Side-chain replacements in an antibody Fv against a Leptospira VOC family protein

The starting design is an antibody Fv modelled against a VOC family protein from Leptospira, where it sits across several strands and the end of a helix. All structures and outcomes described here come from model predictions, and none has been measured in an experiment.

Target sequence: MPEQNVSRNKTLNLYSINLAGGENCSEPLHFYQSILGGKVLKESFGHAELELQSGLRIVFSKETEHCPVRGGTLTLHMSQNDPIDRILSHCQLLQDVPTQGYSLYEDHWGNWIWLYFAKN

Starting design: VH: EVQLVQSGPEVKKPGASIKVSCRASGYTFTRSNITWVRQAPGQGLEWMGWINGSGVLANSAQKFQGRVTMTTDTSTSTAYMEVRSLRSDDTAVYYCARLLLILPDKLNQDYWGQGTLVTVSS VL: DIVMTQSPLSLPVTLGQPASISCRSSRGIPEQNGIRFLNWFQQRPGQSPRRLIHNVSKLVSGVPDRFSGSGSRTDFTLKISRVEAEDVGVYYCMQRQRGRYTFGQGTKVEIK

In silico complex, binder last:
């Protein structure tokens, strides 16, 4: 048999990006579903997965001694009248830079959300 | 200009409750947090808790859980902090503050209320 | 909650001399995106507190550059390179982690 061509795969496939899940990952799962949409792939205390309409997966993980987890960071663009109240009600404002049209929030589980207001 | 104006001083008996108000102006109340800090006479600063301007999310020090309630009234841009079952060691100046955690420039500063003295005596 | 322990609690100083205040946390204060939430506040007699330093070492706008902060994870220091009469007051470190705050006990700085 001829040797196989080994150049067929040149990049890795992105499966998911992780956010901190706290003690019960269903809590951030439902919060992020409420602001981003998508469908629940898995839901448990230690692990949860949300698949966005784009196909991107967000995974929430509980930190353990052998599985360290750090807070993740998302950047969201919002137009005027988007439902910002869901972000405000579950997050603490860390930085507000209205002169440049953005704010930074921390969610209850240690993840950061940059919020940029798109101008039309 | 940002201002935080607190209610006036009060004298209370042990077992009563106190509700301190903090009226905010000069910024979007619902987008920010109000933090409550107290200071007993001759003592250091003690964080009590914070509440977001929407009134939905709050955190408090474990010492005060069960006895302290924080609320907001968005129509008046006013935060409230209530301490129940007062004891003499609750005598303190109570401050509200708008504290940002990352301060990138002069336009983003901390603002403190003037303080409210609460005296608990029998 | 994390305990913040300051030393010394009382610091008499001579005008023009340096001063140094130590703050230790009972648990490591993490860094996220270049931010470690460790702050220093000054309270002058009869006044509300004023933030001097945020993010361990960053001076707040309008604070004189004779103040500096340093440290890592559990051990933090506030320094005044040349103490002036206006520096009399009580200094507090404060940490924030997961939406919870803790002040140190305070260090009273006074001129001897």
């Amino acid at each position: 048999m001829p040797e196989q061509n080994v150049s067929r795969n040149k990049t890795l496939n992105l499966y998911s990006i992780n956010l901190a899940g706290g003690e019960n990952c269903s809590e951030p799962l439902h919060f992020y579903q409420s602001i981003l949409g998508g469908k629940v792939l898995k839901e448990s205390f230690g692990h949860a997965e949300l698949e966005l309409q784009s196909g991107l997966r967000i995974v929430f993980s509980k930190e353990t001694e052998h599985c360290p987890v750090r807070g993740g960071t998302l950047t969201l663009h919002m137009s005027q009248n988007d439902p910002i109240d869901r972000i405000l009600s579950h997050c603490q404002l860390l930085q507000d830079v209205p002169t440049q049209g953005y704010s930074l929030y921390e969610d209850h589980w240690g993840n950061w959300i940059w919020l940029y207001f798109a101008k039309n | 200009e940002v201002q935080l104006v607190q209610s006036g001083p009060e004298v209370k008996k042990p077992g009563a409750s106190i509700k301190v108000s903090c009226r905010a102006s000069g910024y979007t109340f619902t987008r920010s947090n109000i933090t409550w800090v107290r200071q007993a006479p001759g003592q250091g600063l003690e964080w009590m808790g914070w509440i977001n301007g929407s009134g939905v999310l709050a955190n408090s020090a474990q010492k005060f859980q069960g006895r302290v309630t924080m609320t907001t009234d968005t129509s008046t841009s006013t935060a409230y902090m209530e301490v129940r079952s007062l004891r003499s060691d609750d005598t303190a100046v109570y401050y509200c503050a708008r504290l940002l955690l990352i301060l990138p420039d002069k336009l983003n500063q901390d603002y403190w209320g003037q303080g409210t003295l609460v005296t608990v005596s029998s | 909650d994390i305990v913040m322990t300051q030393s010394p609690l009382s610091l008499p100083v001579t005008l023009g001399q340096p001063a140094s205040i130590s703050c230790r946390s009972s648990r490591g204060i993490p860094e996220q995106n270049g931010i470690r939430f460790l702050n220093w506040f000054q309270q002058r007699p009869g006044q509300s507190p004023r933030r001097l330093i945020h993010n361990v070492s960053k001076l707040v706008s309008g604070v004189p550059d004779r103040f500096s902060g340093s440290g890592s994870r559990t051990d933090f220091t506030l320094k005044i390179s040349r103490v002036e009469a206006e520096d009399v007051g009580v200094y507090y470190c404060m940490q924030r982690q997961r939406g919870r705050y803790t002040f140190g006990q305070g260090t009273k700085v006074e001129i001897k």

Numbering is sequential along each chain, not by an antibody scheme. Heavy-chain CDR-H2 meets target Leu88 through Gln92, while CDR-H3 pairs its backbone with that of target Leu94. Light-chain CDR-L1 gathers around target Trp112, and CDR-L3 makes polar contacts with target Gln92 and Glu106. Each variant is built on and compared with the template, meaning the best design so far.

1. Heavy-chain S32I+N108K replaces a serine that grazes target Leu93 and an asparagine that hydrogen-bonds to the backbone of target Asp96. The variant is about level with the template by the score and is not kept. The isoleucine only brushes target Leu93 and Asp96, the lysine finds no lasting partner, and heavy-chain Pro104 leaves target Gln95. Either these losses matter little here or the replacements offset each other.

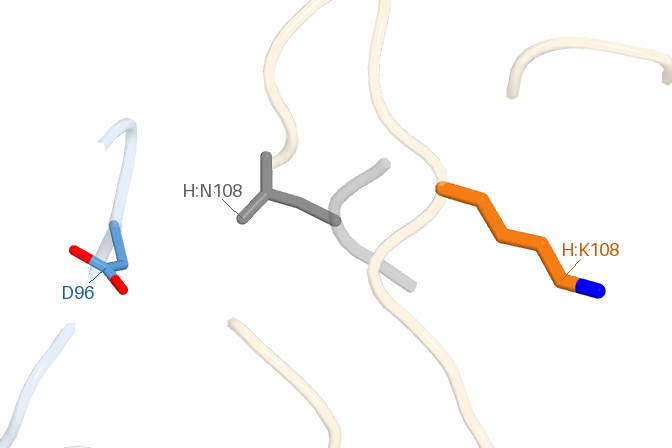
Heavy-chain N108K beside target Asp96, with the old side chain in gray, the new one in orange and the target in blue. Here and below, any dashes link polar atoms that lie close in one sampled model; some don't hold up in repeat predictions, and the text doesn't count them.

2. Heavy-chain L57A shortens a CDR-H2 leucine lying against target His90 and Cys91. This variant is superior by the score and becomes the template. The alanine rests on target Ser89, and CDR-H3 contacts shift: heavy-chain Ile102 reaches target Trp112, while heavy-chain Leu101 gains target Gln92 but loses its backbone bond to target Leu94. A small side chain probably lets the loop settle more easily against the end of the helix.

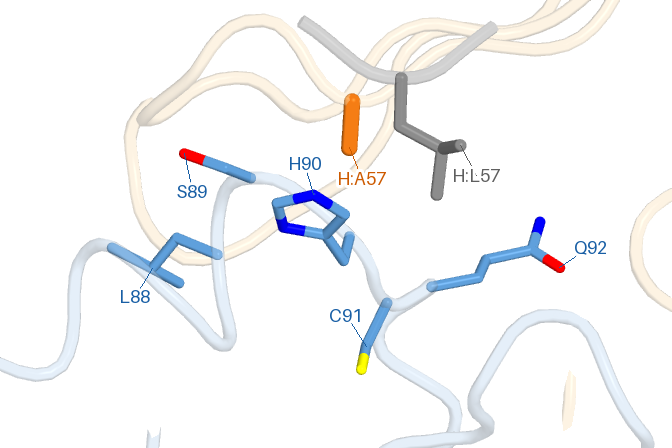
Heavy-chain L57A with target Leu88 through Gln92.

3. Heavy-chain N33T + light-chain R96Y changes an asparagine bonded to the backbone of target Leu93 and an arginine that hydrogen-bonds to target Gln92 and forms a salt bridge with target Glu106. By the score, the pair is inferior. The threonine keeps the backbone bond, and the tyrosine lies against target Gln92, Leu94 and Glu106, hydrogen-bonding to the glutamate. Losing the charge pair is a plausible cause, though this variant cannot separate the two replacements.

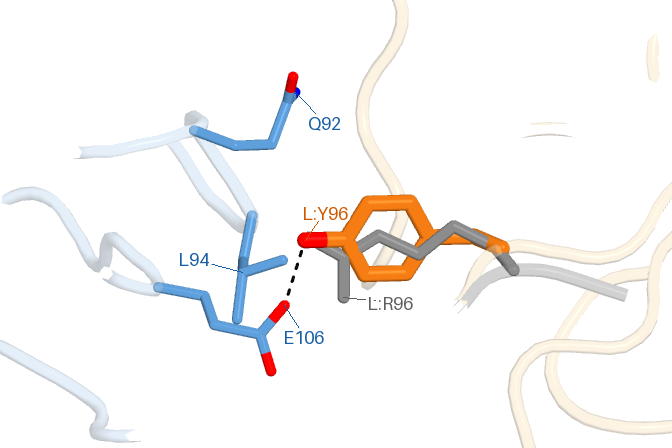
Light-chain R96Y with target Gln92, Leu94 and Glu106.

4. Heavy-chain S54N+V56G alters a CDR-H2 serine with no stable target contact and a valine that skims target Ser89. The result is superior by the score, and both replacements are carried forward. The asparagine lightly touches target Leu88, Leu93 and Tyr105, and the glycine just reaches Leu88. Elsewhere, heavy-chain Asn52 and light-chain Gln32 gain hydrogen bonds to the target backbone at Leu93 and Gly72, respectively. With such faint direct contacts, the benefit may come from loop shape, since glycine and asparagine both tolerate unusual backbone angles.

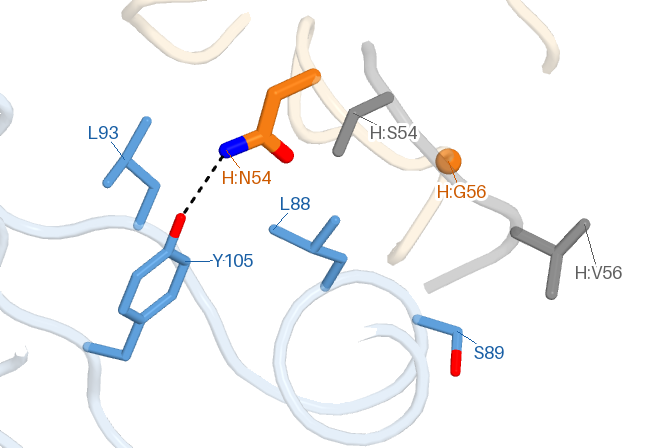
Heavy-chain S54N+V56G with target Leu88, Ser89, Leu93 and Tyr105.

5. In heavy-chain I102V + light-chain Q32K, the outgoing isoleucine rests on target Gln95. The outgoing glutamine hydrogen-bonds to target Trp112 and the backbones of Gly71, Gly72 and Gly110. The combination proves inferior by the score. The valine adds contact with target Leu94, while the lysine keeps the bonds to target Gly71 and Gly72 but loses the other two. A glutamine amide can both donate and accept hydrogen bonds, which may suit this site better than a charged amine, but either replacement could be responsible.

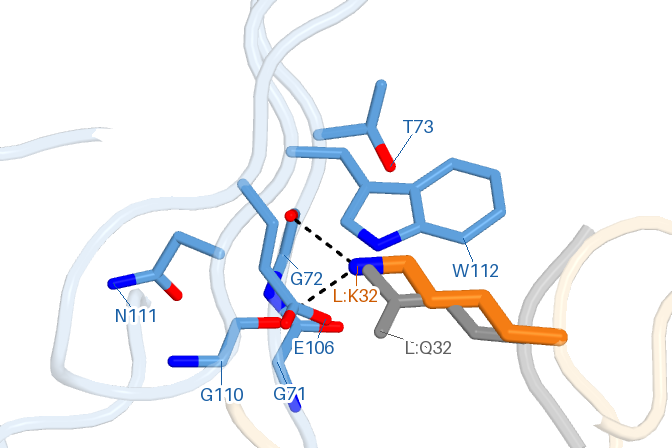
Light-chain Q32K with target residues including Gly71, Gly72, Gly110 and Trp112.

6. Light-chain R98I replaces a CDR-L3 arginine that leans on target Trp109. The score marks it as inferior. The isoleucine touches more of the target loop, from His108 to Gly110, but light-chain Gln32 loses its hydrogen bonds to target Gly71, Gly72 and Trp112. The branched side chain seems to gain its packing at the expense of the neighboring polar network.

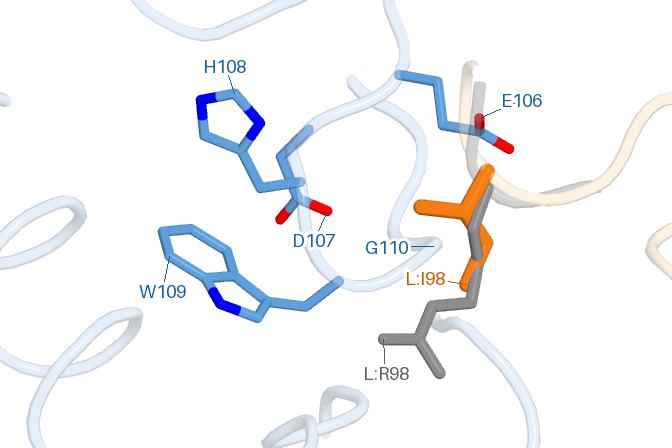
Light-chain R98I with target Glu106 through Gly110.

7. Light-chain R96Y now appears alone, again removing the arginine that engages target Gln92 and Glu106. It is far inferior by the score. The tyrosine hydrogen-bonds to both and adds packing against target Leu94, but it cannot form a salt bridge. Contacts also shift in the heavy chain, yet the simplest inference is that target Glu106 needs a positive partner and a neutral hydroxyl is a poor substitute.

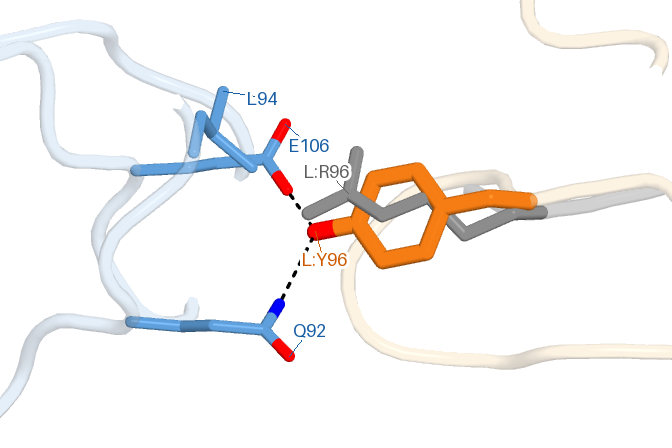
Light-chain R96Y beside target Gln92, Leu94 and Glu106.

8. Heavy-chain I102N puts an amide in place of the CDR-H3 isoleucine resting on target Gln95. By the score, this is inferior by a wide margin. The asparagine still lies against Gln95, hydrogen-bonds to it, and pairs its backbone with target Leu94. These added bonds apparently do not repay the loss of nonpolar bulk near target Leu94, Leu104 and Trp112, perhaps because an amide is costly to remove from water.

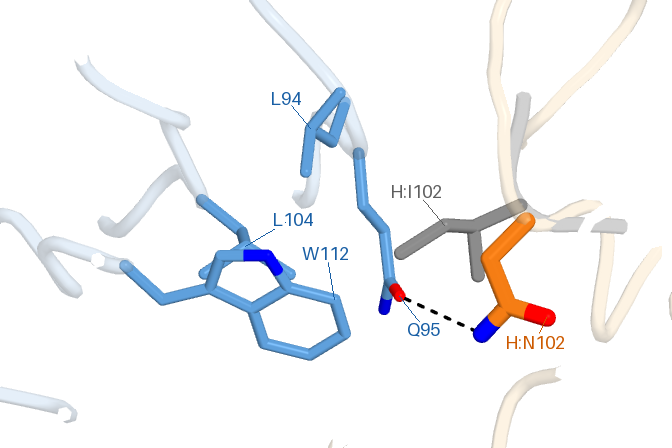
Heavy-chain I102N with target Leu94, Gln95, Leu104 and Trp112.

9. Heavy-chain I102V, on its own, trims one carbon from the same isoleucine at target Gln95. The variant comes out inferior by the score. The valine contacts target Leu94, Gln95 and Leu104, but light-chain Gln32 loses its hold on target Gly71 and its hydrogen bond to Trp112. Staying nonpolar costs less than switching to asparagine, although the full isoleucine shape may be needed to seat both chains together.

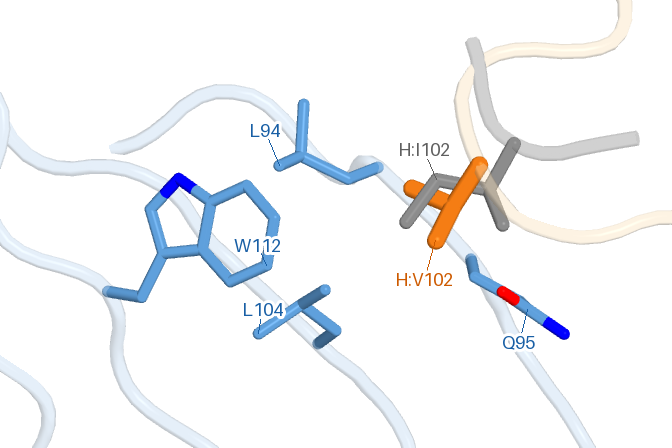
Heavy-chain I102V with target Leu94, Gln95, Leu104 and Trp112.

10. Heavy-chain L101F+L107E replaces two CDR-H3 leucines, the first packed against target Gln92 and Leu94 and the second without a regular target partner. Superior by the score, this variant becomes the template. The phenylalanine makes a backbone-to-backbone hydrogen bond with target Leu94 in place of the old packing, and the glutamate lies against target Thr99. In CDR-H2, heavy-chain Asn52 gains a bond to the backbone of target Leu88, and heavy-chain Asn54 gains one to target Asp85, while heavy-chain Asn33 loses its bond to target Leu93. The gain may reflect a reseating of the heavy-chain loops, and neither replacement can be credited alone.

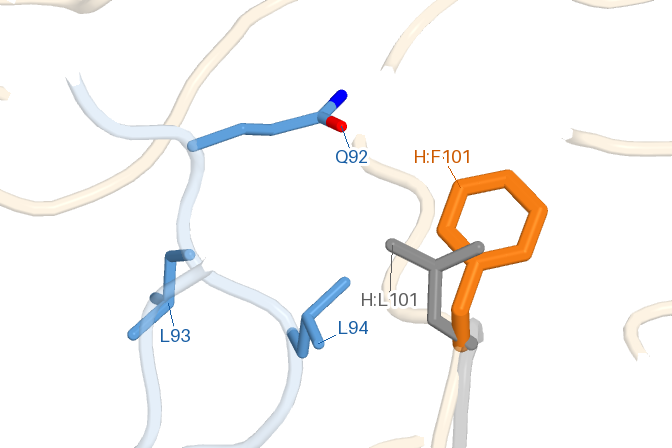
Heavy-chain L101F with target Gln92, Leu93 and Leu94.

11. Heavy-chain E107M + light-chain Q32D replaces the glutamate at target Thr99 and the glutamine, which now bonds to the backbone of target Gly110 and rests on Trp112. The outcome is inferior by the score. The methionine contacts target Pro98 instead, the aspartate sits close to target Glu106, and light-chain Asn33 loses its bond to target Thr73. Repulsion between the two carboxylates is a likely contributor, though the methionine may share the blame.

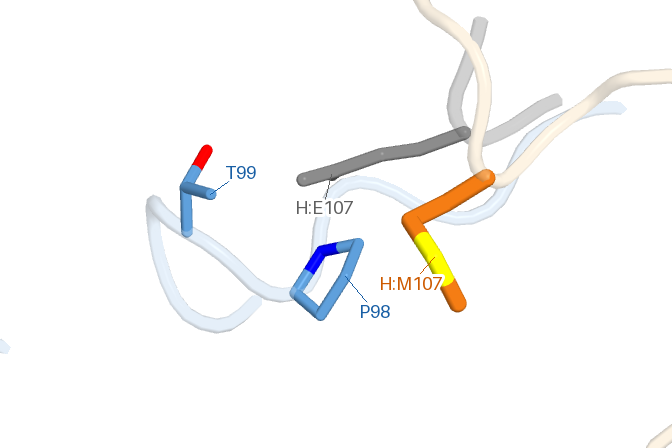
Heavy-chain E107M with target Pro98 and Thr99.

12. Heavy-chain G56Y + light-chain Q32I changes a glycine that brushes target Leu88 and Ser89, along with the same glutamine at target Gly110 and Trp112. The score places the pair as inferior to the template. The tyrosine lies against target Asp85 and Ser89, and the isoleucine keeps the Trp112 contact without the Gly110 bond. Heavy-chain Ala57 loses its backbone bond to target Leu88, and light-chain Asn33 loses its bond to target Thr73. Both loops give up hydrogen bonds, and either loss could account for the result.

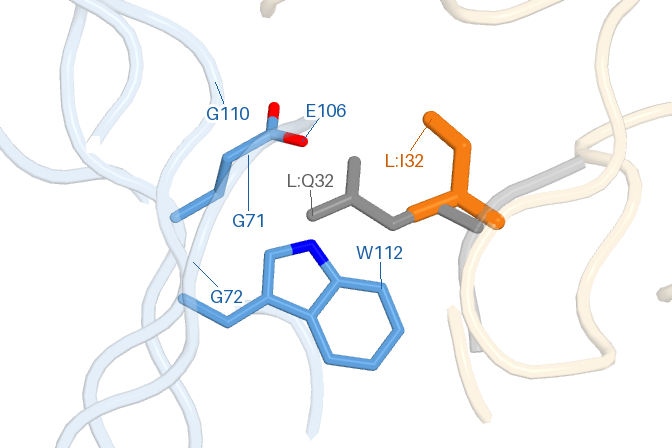
Light-chain Q32I with target Gly71, Gly72, Glu106, Gly110 and Trp112.

13. Heavy-chain N33W+E107I replaces an asparagine now only grazing target Gln92 and Leu93, plus the glutamate at target Thr99. This design is far inferior by the score. The tryptophan presses against target Gln92 and Leu93, while the isoleucine has no lasting contact. Heavy-chain Ala57, Pro104 and Asn108 lose their interactions with target Leu88, Gln95 and Asp96, respectively. The large ring may wedge the neighboring loops away, though its effect is not isolated.

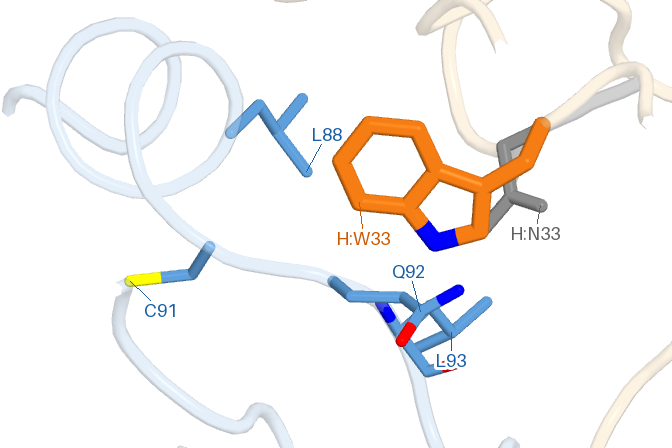
Heavy-chain N33W with target Leu88, Cys91, Gln92 and Leu93.

14. Heavy-chain N33T makes a single replacement of that asparagine at the fringe of target Gln92 and Leu93. It is inferior by the score. The threonine touches the same residues just as lightly, so the contacts do not explain the difference.

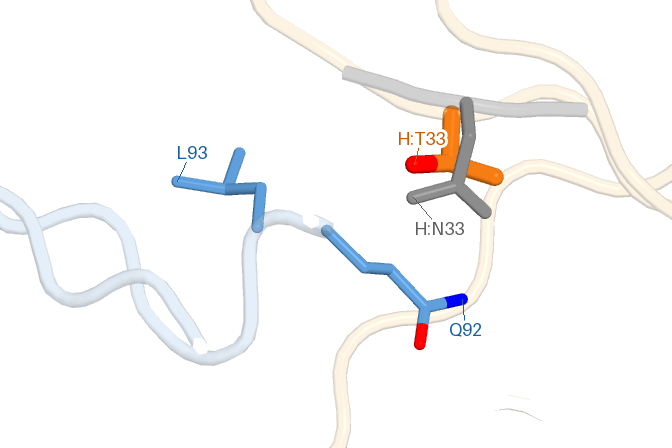
Heavy-chain N33T with target Gln92 and Leu93.

15. Heavy-chain A57R lengthens the alanine that pairs its backbone with target Leu88 and sits against His90. By the score, the arginine variant is inferior. The new residue only skims target Ser89, and heavy-chain Asn52 and Asn54 lose their bonds to target Cys91 and Asp85, respectively. Since alanine also outperforms leucine here, this position probably has little room for a long side chain.

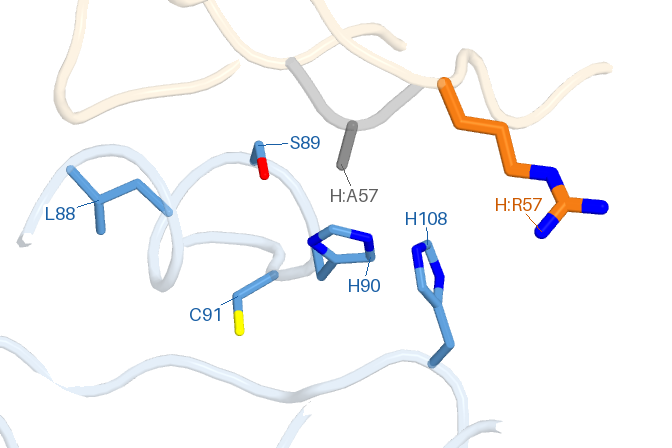
Heavy-chain A57R with target Leu88 through Cys91 and His108.

The best design overall is variant 10, which carries heavy-chain S54N+V56G+L57A+L101F+L107E and an unchanged light chain. It is far superior to the starting design by the score, and its interface is predicted with confidence.

Final design: VH: EVQLVQSGPEVKKPGASIKVSCRASGYTFTRSNITWVRQAPGQGLEWMGWINGNGGAANSAQKFQGRVTMTTDTSTSTAYMEVRSLRSDDTAVYYCARLLFILPDKENQDYWGQGTLVTVSS VL: DIVMTQSPLSLPVTLGQPASISCRSSRGIPEQNGIRFLNWFQQRPGQSPRRLIHNVSKLVSGVPDRFSGSGSRTDFTLKISRVEAEDVGVYYCMQRQRGRYTFGQGTKVEIK

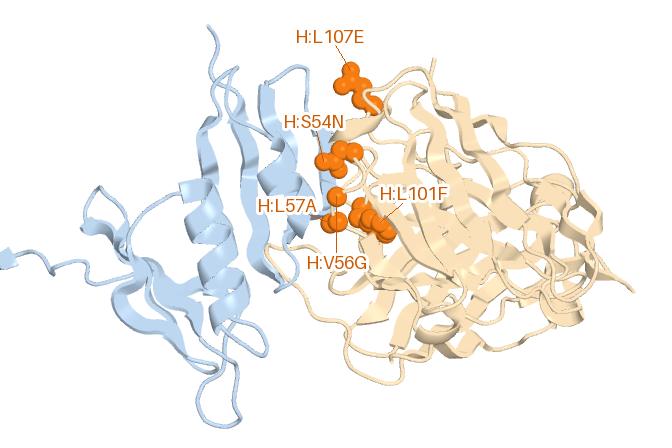
The final complex, with the target in pale blue, the binder in pale orange and the side chains that differ from the start as orange spheres.

At the target helix, the predictions favor a compact CDR-H2 that can hydrogen-bond at close range. That means alanine at heavy-chain 57, with heavy-chain Asn52 and Asn54 reaching the target backbone and Asp85. Along the target strand around Leu94, they favor backbone pairing through heavy-chain 101 and 102, with a nonpolar isoleucine at 102. Heavy-chain Asn54 with Gly56, and Phe101 with Glu107, are supported only as pairs.

On the light chain, the predictions favor a positive Arg96 facing target Glu106, and Arg98 over isoleucine beside target Trp109. Light-chain Gln32, Asn33, Ile35 and Phe37 enclose target Trp112, and a neutral amide appears preferable at 32, although that position is never changed alone.

The choices to avoid are long side chains at heavy-chain 57, a polar or shorter residue at heavy-chain 102, threonine and probably tryptophan at heavy-chain 33, and a neutral or acidic partner for target Glu106. Extra packing tends not to improve predicted binding when it displaces the existing hydrogen bonds or the salt bridge.